Student: The target is molybdenum cofactor biosynthesis protein B from Deinococcus: MTDLSPSPATTAHHAAAPRSVRAAVLTVSDTRSEETDTSGQYLLAELRAGGHEVVGYRVVKDDALIIRSTLTDFMRDAVVVISSGGTGITGRDVTIPVVESLLTKPMPGFGELFRMLSYREVGGAAMLSRAVGGLAGHTLLFALPGSLNAVRTAWEGLLRDELGHLAFEVARHGQPGTAQPGQAGGVG

The starting design is a 92-residue minibinder: MLSDRYYRIMQEAVEAIIEFATPEERERARRGLANINRMSYEELIALFLIIFKMQFRGLVEGPTEEERRAFSVISRLLARRFDELIREDERR

The two are predicted to dock like this:
Amino acid sequence: MTDLSPSPATTAHHAAAPRSVRAAVLTVSDTRSEETDTSGQYLLAELRAGGHEVVGYRVVKDDALIIRSTLTDFMRDAVVVISSGGTGITGRDVTIPVVESLLTKPMPGFGELFRMLSYREVGGAAMLSRAVGGLAGHTLLFALPGSLNAVRTAWEGLLRDELGHLAFEVARHGQPGTAQPGQAGGVG
Amino acid sequence: MLSDRYYRIMQEAVEAIIEFATPEERERARRGLANINRMSYEELIALFLIIFKMQFRGLVEGPTEEERRAFSVISRLLARRFDELIREDERR
Repeated sequence: MTDLSPSPATTAHHAAAPRSVRAAVLTVSDTRSEETDTSGQYLLAELRAGGHEVVGYRVVKDDALIIRSTLTDFMRDAVVVISSGGTGITGRDVTIPVVESLLTKPMPGFGELFRMLSYREVGGAAMLSRAVGGLAGHTLLFALPGSLNAVRTAWEGLLRDELGHLAFEVARHGQPGTAQPGQAGGVG
Repeated sequence: MLSDRYYRIMQEAVEAIIEFATPEERERARRGLANINRMSYEELIALFLIIFKMQFRGLVEGPTEEERRAFSVISRLLARRFDELIREDERR
């Protein structure tokens, strides 16, 4: 008996974090199909390679009602929803306002951090990019620019490593944004 | 630039989310906040990443509203410093 280090839940959480979540991907584009959606296909491949379950994927037009309904449908099954496209500054680029309207706990600084990472890749062009993220009810929801380079920057720089930690918290609490798992009746 | 109150709030938020930050990340964040006006571009990215990780991992159990406001203040100050560095770099 030589190990006097405590084995608190904190240590167990850090050492044993699960690596899987249920995720969905939305691509917003007026011009792409599932077949030509390189950004969406990249995310699907990366999510599967990380061991995550993809529970939804769609390519939709840049239309606020369609985007909102698709996101809310995905949120029923997914713990994480990643949307790309429709984030520019034109009149049809409506994804950011739609996603912002769904966020209950926005992540301050997400867009700024994305632009800083993107600046390393593309210089001053990055300053036109918009991105948001946060908690929408019990689902983490992210809106990214639509280019493959932008999606790769956000995935590799911000999201890939963190989804493993998210999976651990979901397993412990049932869903993001909940205070107490396992309260439903009949628990013995 | 930052008031003592903001420094205290930011430091408390960093300490409260210790499960998701390594000792090295916490120390780097503390030093960065103390020296925000002298930070380099790469130091700003590193500090932002630490703050993002705390926010991301804390969403399940949730920081307090005051801590979320402090993260917002930190993020705006980091973004302002980043803009300054970009302008300096582009002007040579």

Where do they meet?

Tutor: Every structure and outcome here is a computed prediction, with no laboratory measurement behind it. The binder's third helix lays F48, F52, F56 and L59 along a hydrophobic patch that includes the target's M107, F110, L113, M116 and L140, bordered by the acidic E162 and E169. Its fourth helix passes the target's P108 and brings F82 and I86 to the target's Y119 and M127. In our discussion, residues numbered above 100 are the target's, and the rest are the binder's.

Student: Is predicted binding gained or reduced with F48→M + E67→N + I86→V?

Tutor: Gained, so this variant becomes the best design so far. F48 lay against G109, E112, L113 and M116, while methionine keeps just the two hydrophobic partners, L113 and M116. V86 holds Y119 but leaves M127, and position 67 has no lasting contact either way. Further along, L59 reaches G134, and V60 gains L166 and a backbone hydrogen bond to G177, though E61 loses H173. Slimmer side chains may let the helices settle better, but no single swap can take the credit.

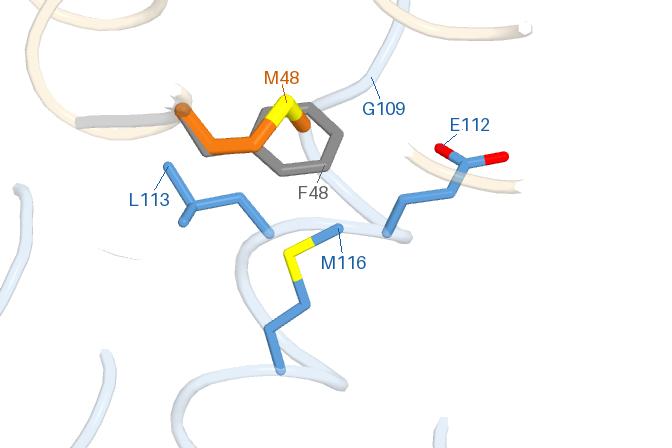
F48→M beside the target's G109, E112, L113 and M116, with the old side chain gray, the new one orange and target residues blue. Dashes in these pictures mark polar contacts in a single prediction; some don't hold up in repeat predictions, and the text doesn't count them.

Student: Could E19→M + K53→N + A79→I cost the binder some of its grip?

Tutor: Yes, the predicted grip loosens sharply. Beforehand, E19 is off the interface, K53 grazes E162 and A79 rests on E112. The variant cannot be placed reliably on the target, so there are no new contacts to explain the loss. Removing a positive charge near E162 or crowding E112 are only guesses.

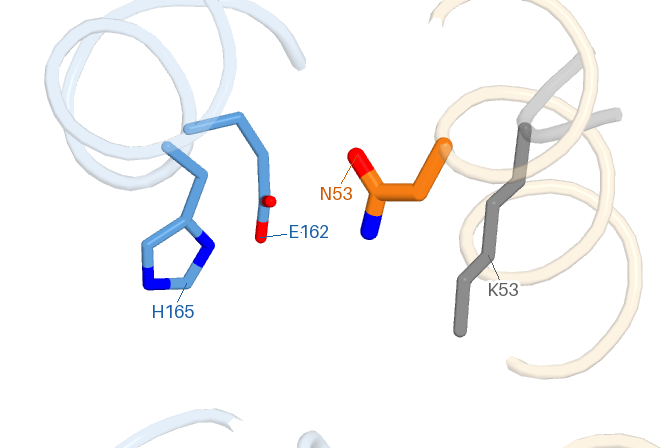
K53→N near the target's E162 and H165.

Student: If the binder carried L49→A + E61→R, would its binding get stronger?

Tutor: No, it is predicted to weaken instead. L49 sat against L113, which alanine hardly reaches. E61 was close to the like-charged E169, so arginine looks like a better partner, yet here it only brushes E169 and H173. Perhaps a little packing is given up with no salt bridge in return.

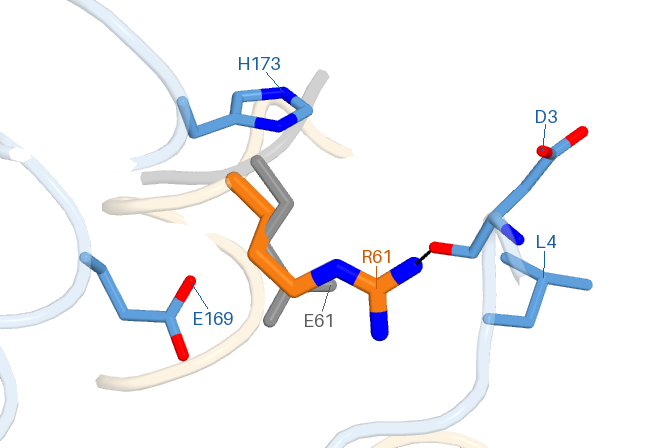
E61→R near the target's E169 and H173.

Student: Is binding gained or reduced with I18→H + N67→I + F82→M?

Tutor: Greatly reduced, in the prediction. Positions 18 and 67 stay clear of the target. The F82 ring spanned R115, M116, Y119 and M127, whereas methionine keeps only M116 and Y119, and the binder shifts. A broad, flat ring probably fills this surface better, though the other swaps could affect the binder's own fold.

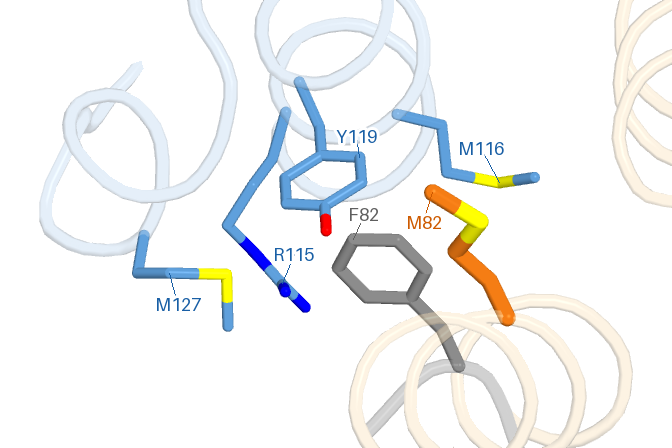
F82→M among the target's R115, M116, Y119 and M127.

Student: Could R68→K + F82→W loosen the binder's hold?

Tutor: Yes, the modelled hold loosens. R68 stretched along K105, P106 and P108, and the shorter lysine loses all three despite keeping the charge. Tryptophan retains M116, Y119 and M127 but misses R115. Both swaps preserve the general chemistry, which suggests that exact shape matters.

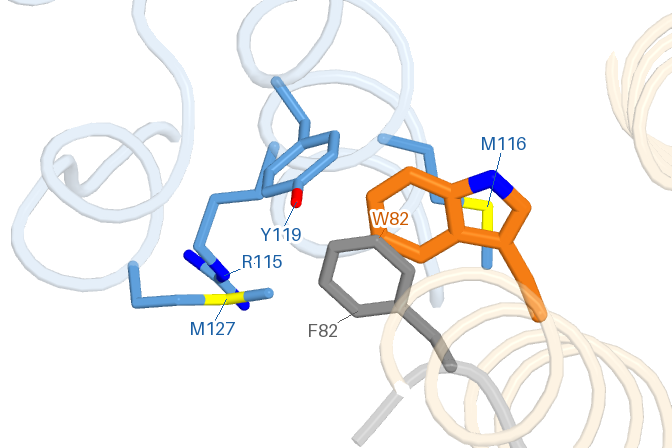
F82→W among the target's R115, M116, Y119 and M127.

Student: With K53→P + E61→L, would binding get stronger?

Tutor: No, it is expected to be far weaker. K53 only skimmed E162, and E61 lay against E169, but the variant has no trustworthy placement to compare. Proline lacks the backbone hydrogen that a helix relies on, so it may distort the main binding helix.

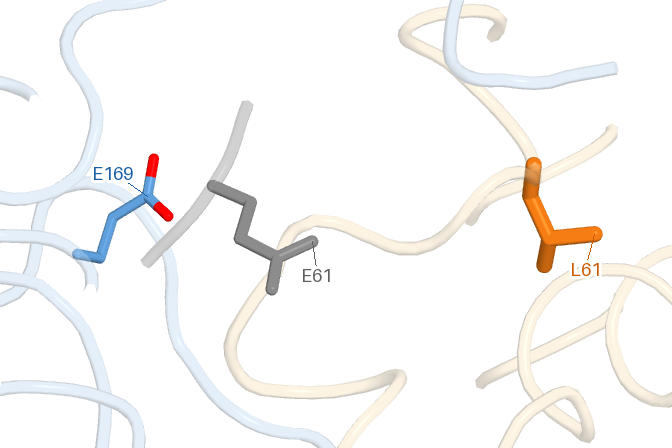
E61→L near the target's E169, with the variant laid onto the earlier design's pose.

Student: Is binding gained or reduced with A79→F + F82→N + V86→L?

Tutor: Computed binding is heavily reduced. F79 still meets E112 and L86 still meets Y119, but N82 keeps only M116 of the ring's partners. The binder moves, breaking hydrogen bonds from Y41 to the R120 backbone and from D89 to Y119. A small polar amide seems a poor match for this largely hydrophobic surface, though added bulk at 79 may contribute.

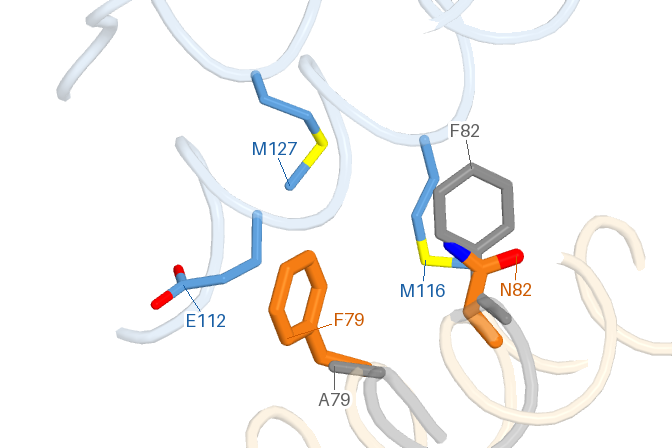
F82→N + A79→F near the target's E112, M116 and M127, with the old binder laid onto the new pose.

Student: Could F56→Y + N67→L cost some grip?

Tutor: Yes, the predicted grip slackens. Position 67 remains out of contact. F56 nestled among M107, L140, F142, E162 and L166, and tyrosine keeps all but L140. The binder shifts, gaining a salt bridge from K53 to E162 but losing contacts that include V60's bond to G177. The added hydroxyl may be awkward in such a greasy pocket.

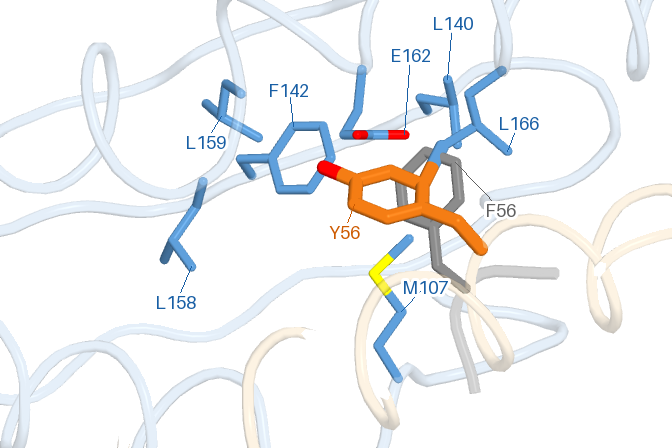
F56→Y among the target's M107, L140, F142, E162 and L166.

Student: If the binder carried F52→L + F82→M + E90→Y, would it bind more strongly?

Tutor: No, modelled binding falls steeply. L52 retains M107, F110 and L113 but falls short of L158, and M82 touches only M116. Y90 gains packing on Y119 and a hydrogen bond to the backbone of G124, which E90 merely grazed. The binder also moves, and F56 loses L140. Tyrosine's new contacts apparently cannot make up for removing both phenylalanines.

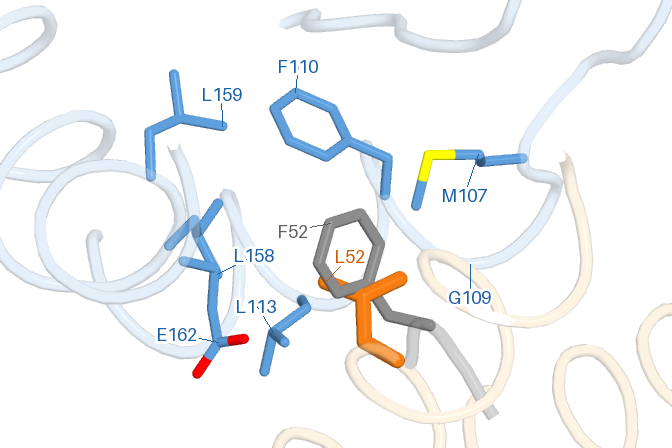
F52→L among the target's M107, F110, L113 and L158.

Student: Is binding gained or reduced with Q55→T + L59→V?

Tutor: Reduced, by a large predicted margin. Both shorter side chains keep M107, but T55 lacks glutamine's hydrogen bond to the P108 backbone, and V59 lets go of G134 and L140. S75 loses its own bond to P108 too. In this setting, the binder seems to surrender contacts without finding replacements.

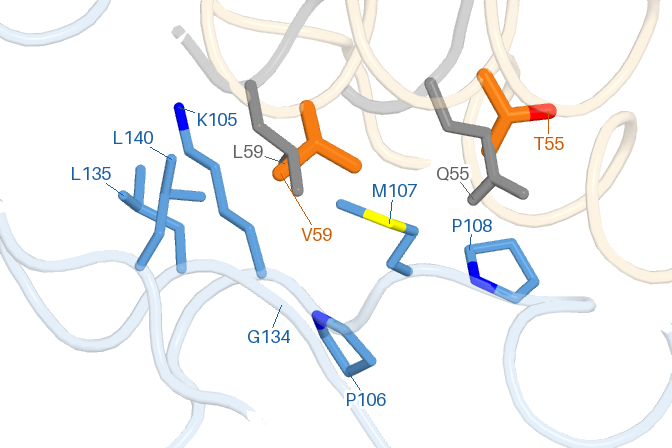
Q55→T + L59→V near the target's M107, P108, G134 and L140.

Student: Could E19→Q + F71→L + V86→I weaken the grip?

Tutor: Yes, the computed grip weakens. Position 19 stays off the target, and I86 meets Y119 just as valine did. F71's light touch on P108 disappears with leucine, as does S75's hydrogen bond there. A looser hold on that target loop is a plausible cause.

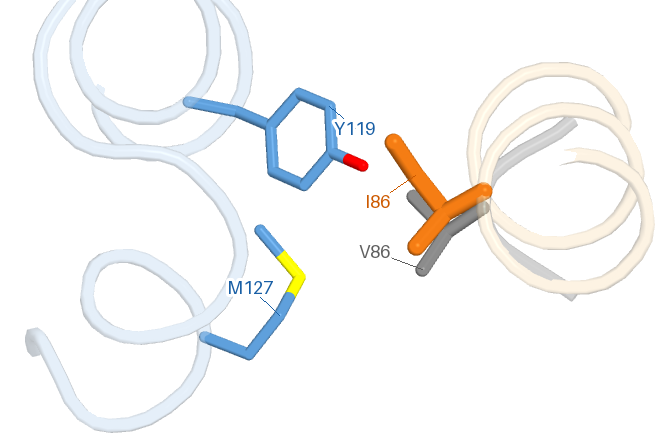
V86→I beside the target's Y119 and M127.

Student: If the binder carried Y41→I + E61→R + A79→G, would binding get stronger?

Tutor: Yes, it is predicted to strengthen, making this the best design so far. R61 now forms a salt bridge with E169, turning repulsion into attraction, which it did not manage alongside L49→A. I41 gives up tyrosine's hydrogen bonds to the M116 and R120 backbones and only brushes Y119, but E42 and I45 settle against R120. G79 skims E112 and M116, where alanine rested on E112. The charge pair is an appealing explanation, though the three swaps are not separated.

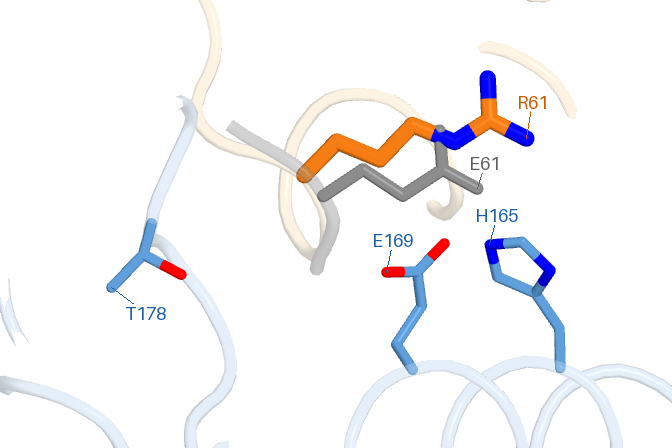
E61→R near the target's H165, E169 and T178.

Student: On this new background, is binding gained or reduced with Q55→T + L59→V?

Tutor: Gained, by prediction, and this becomes the best design so far. Again the hydrogen bond to P108 and the packing on G134 and L140 go, with T55 left on M107 and P108, and V59 on K105 and M107. This time, however, the binder repositions. K53 forms a salt bridge with E162, and F56 trades E162 for E169 and V170, while V60 releases L166 and G177. The previous swaps may make that seating possible, so an edit's value can depend on the design that receives it.

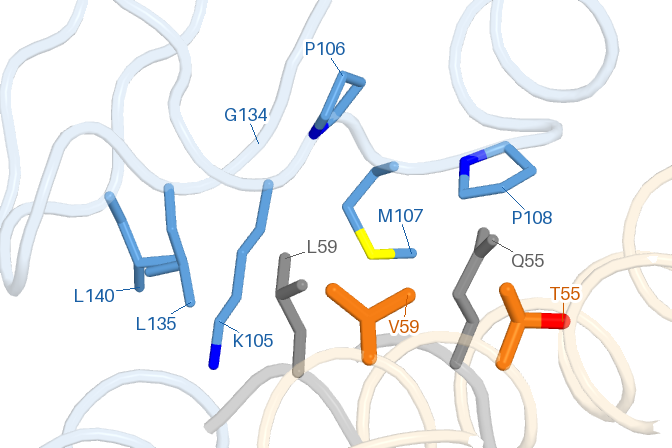
Q55→T + L59→V near the target's K105, M107, P108 and L140.

Student: Could S75→T + D89→K cost the binder some grip?

Tutor: Yes, the grip is expected to loosen. T75 rests on G109, which serine only grazed, but K89 loses aspartate's hydrogen bond to Y119, and F56 slips off V170. Those losses probably outweigh the added packing.

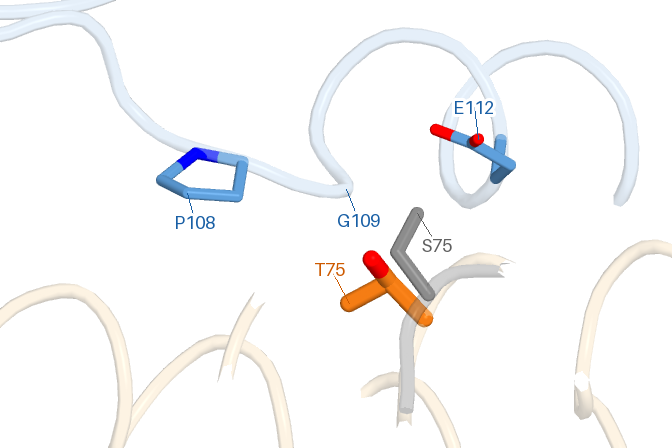
S75→T beside the target's P108, G109 and E112.

Student: With F56→Y + E90→V, would binding get stronger?

Tutor: No, predicted binding is much weaker. Y56 keeps M107 and finds F110, but abandons L140, L166, E169 and V170, while F52 and T55 both lose M107. Valine also cannot make the hydrogen bond that E90 now has with Y119. Tyrosine at 56 has accompanied a loss on two backgrounds, which suggests that the pocket disfavors its hydroxyl.

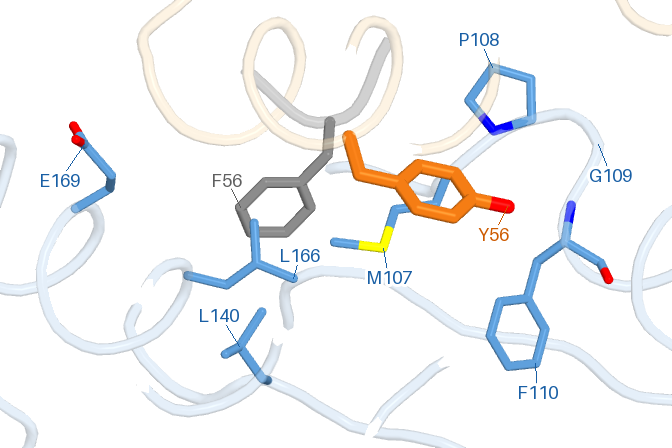
F56→Y among the target's M107, F110, L140, L166 and E169.

Student: Is binding gained or reduced with I36→V + L49→A + P63→A?

Tutor: Neither; computed binding is about the same, so these swaps are not kept. Positions 36 and 63 sit in loops without lasting target contact, and alanine at 49 now reaches L113, as leucine does. K53's salt bridge goes, while V59 gains L135 and V60 regains L166. These changes may roughly cancel.

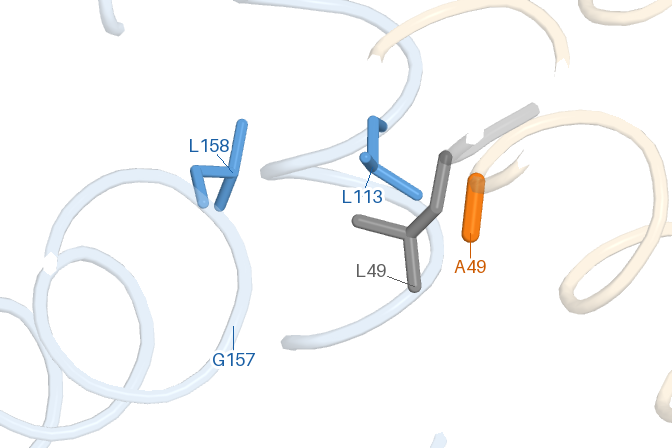
L49→A near the target's L113, G157 and L158.

Student: Which design is best overall?

Tutor: The one carrying Y41→I + F48→M + Q55→T + L59→V + E61→R + E67→N + A79→G + I86→V. It is predicted to bind far better than the start, with a confidently modelled interface. Its sequence is: MLSDRYYRIMQEAVEAIIEFATPEERERARRGLANINRMSIEELIALMLIIFKMTFRGVVRGPTEENRRAFSVISRLLGRRFDELVREDERR

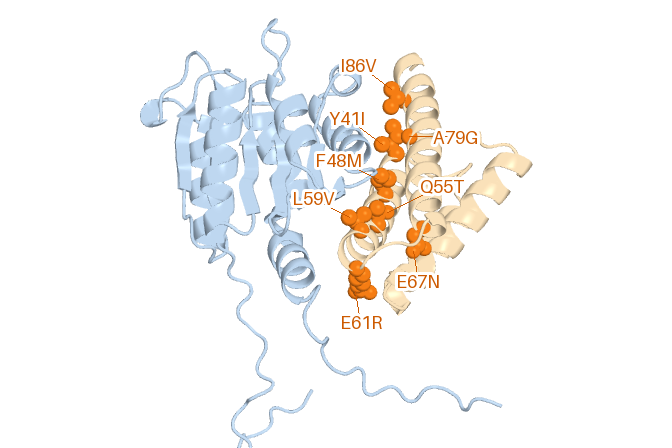
The final complex, with the target pale blue, the binder pale orange and side chains that differ from the start as orange spheres.

Student: So what does this target want from a binder?

Tutor: The predictions favor a hydrophobic core, with M48 on L113 and M116, F52 between M107 and L158, F56 against L140 and L166, and F82 across R115, M116 and Y119. Around it they favor complementary polar groups: K53 and R61 facing E162 and E169, E42 and D83 facing R120 and R115, and D89 and E90 hydrogen-bonding to Y119. The short T55 and V59 are favored only once I41, R61 and G79 are present. Since swaps always come in groups, the cautions are inferences: avoid proline within the binding helix, tyrosine at 56, a smaller side chain at 52, replacing the phenylalanine at 82, and giving up the hydrogen bonds to Y119.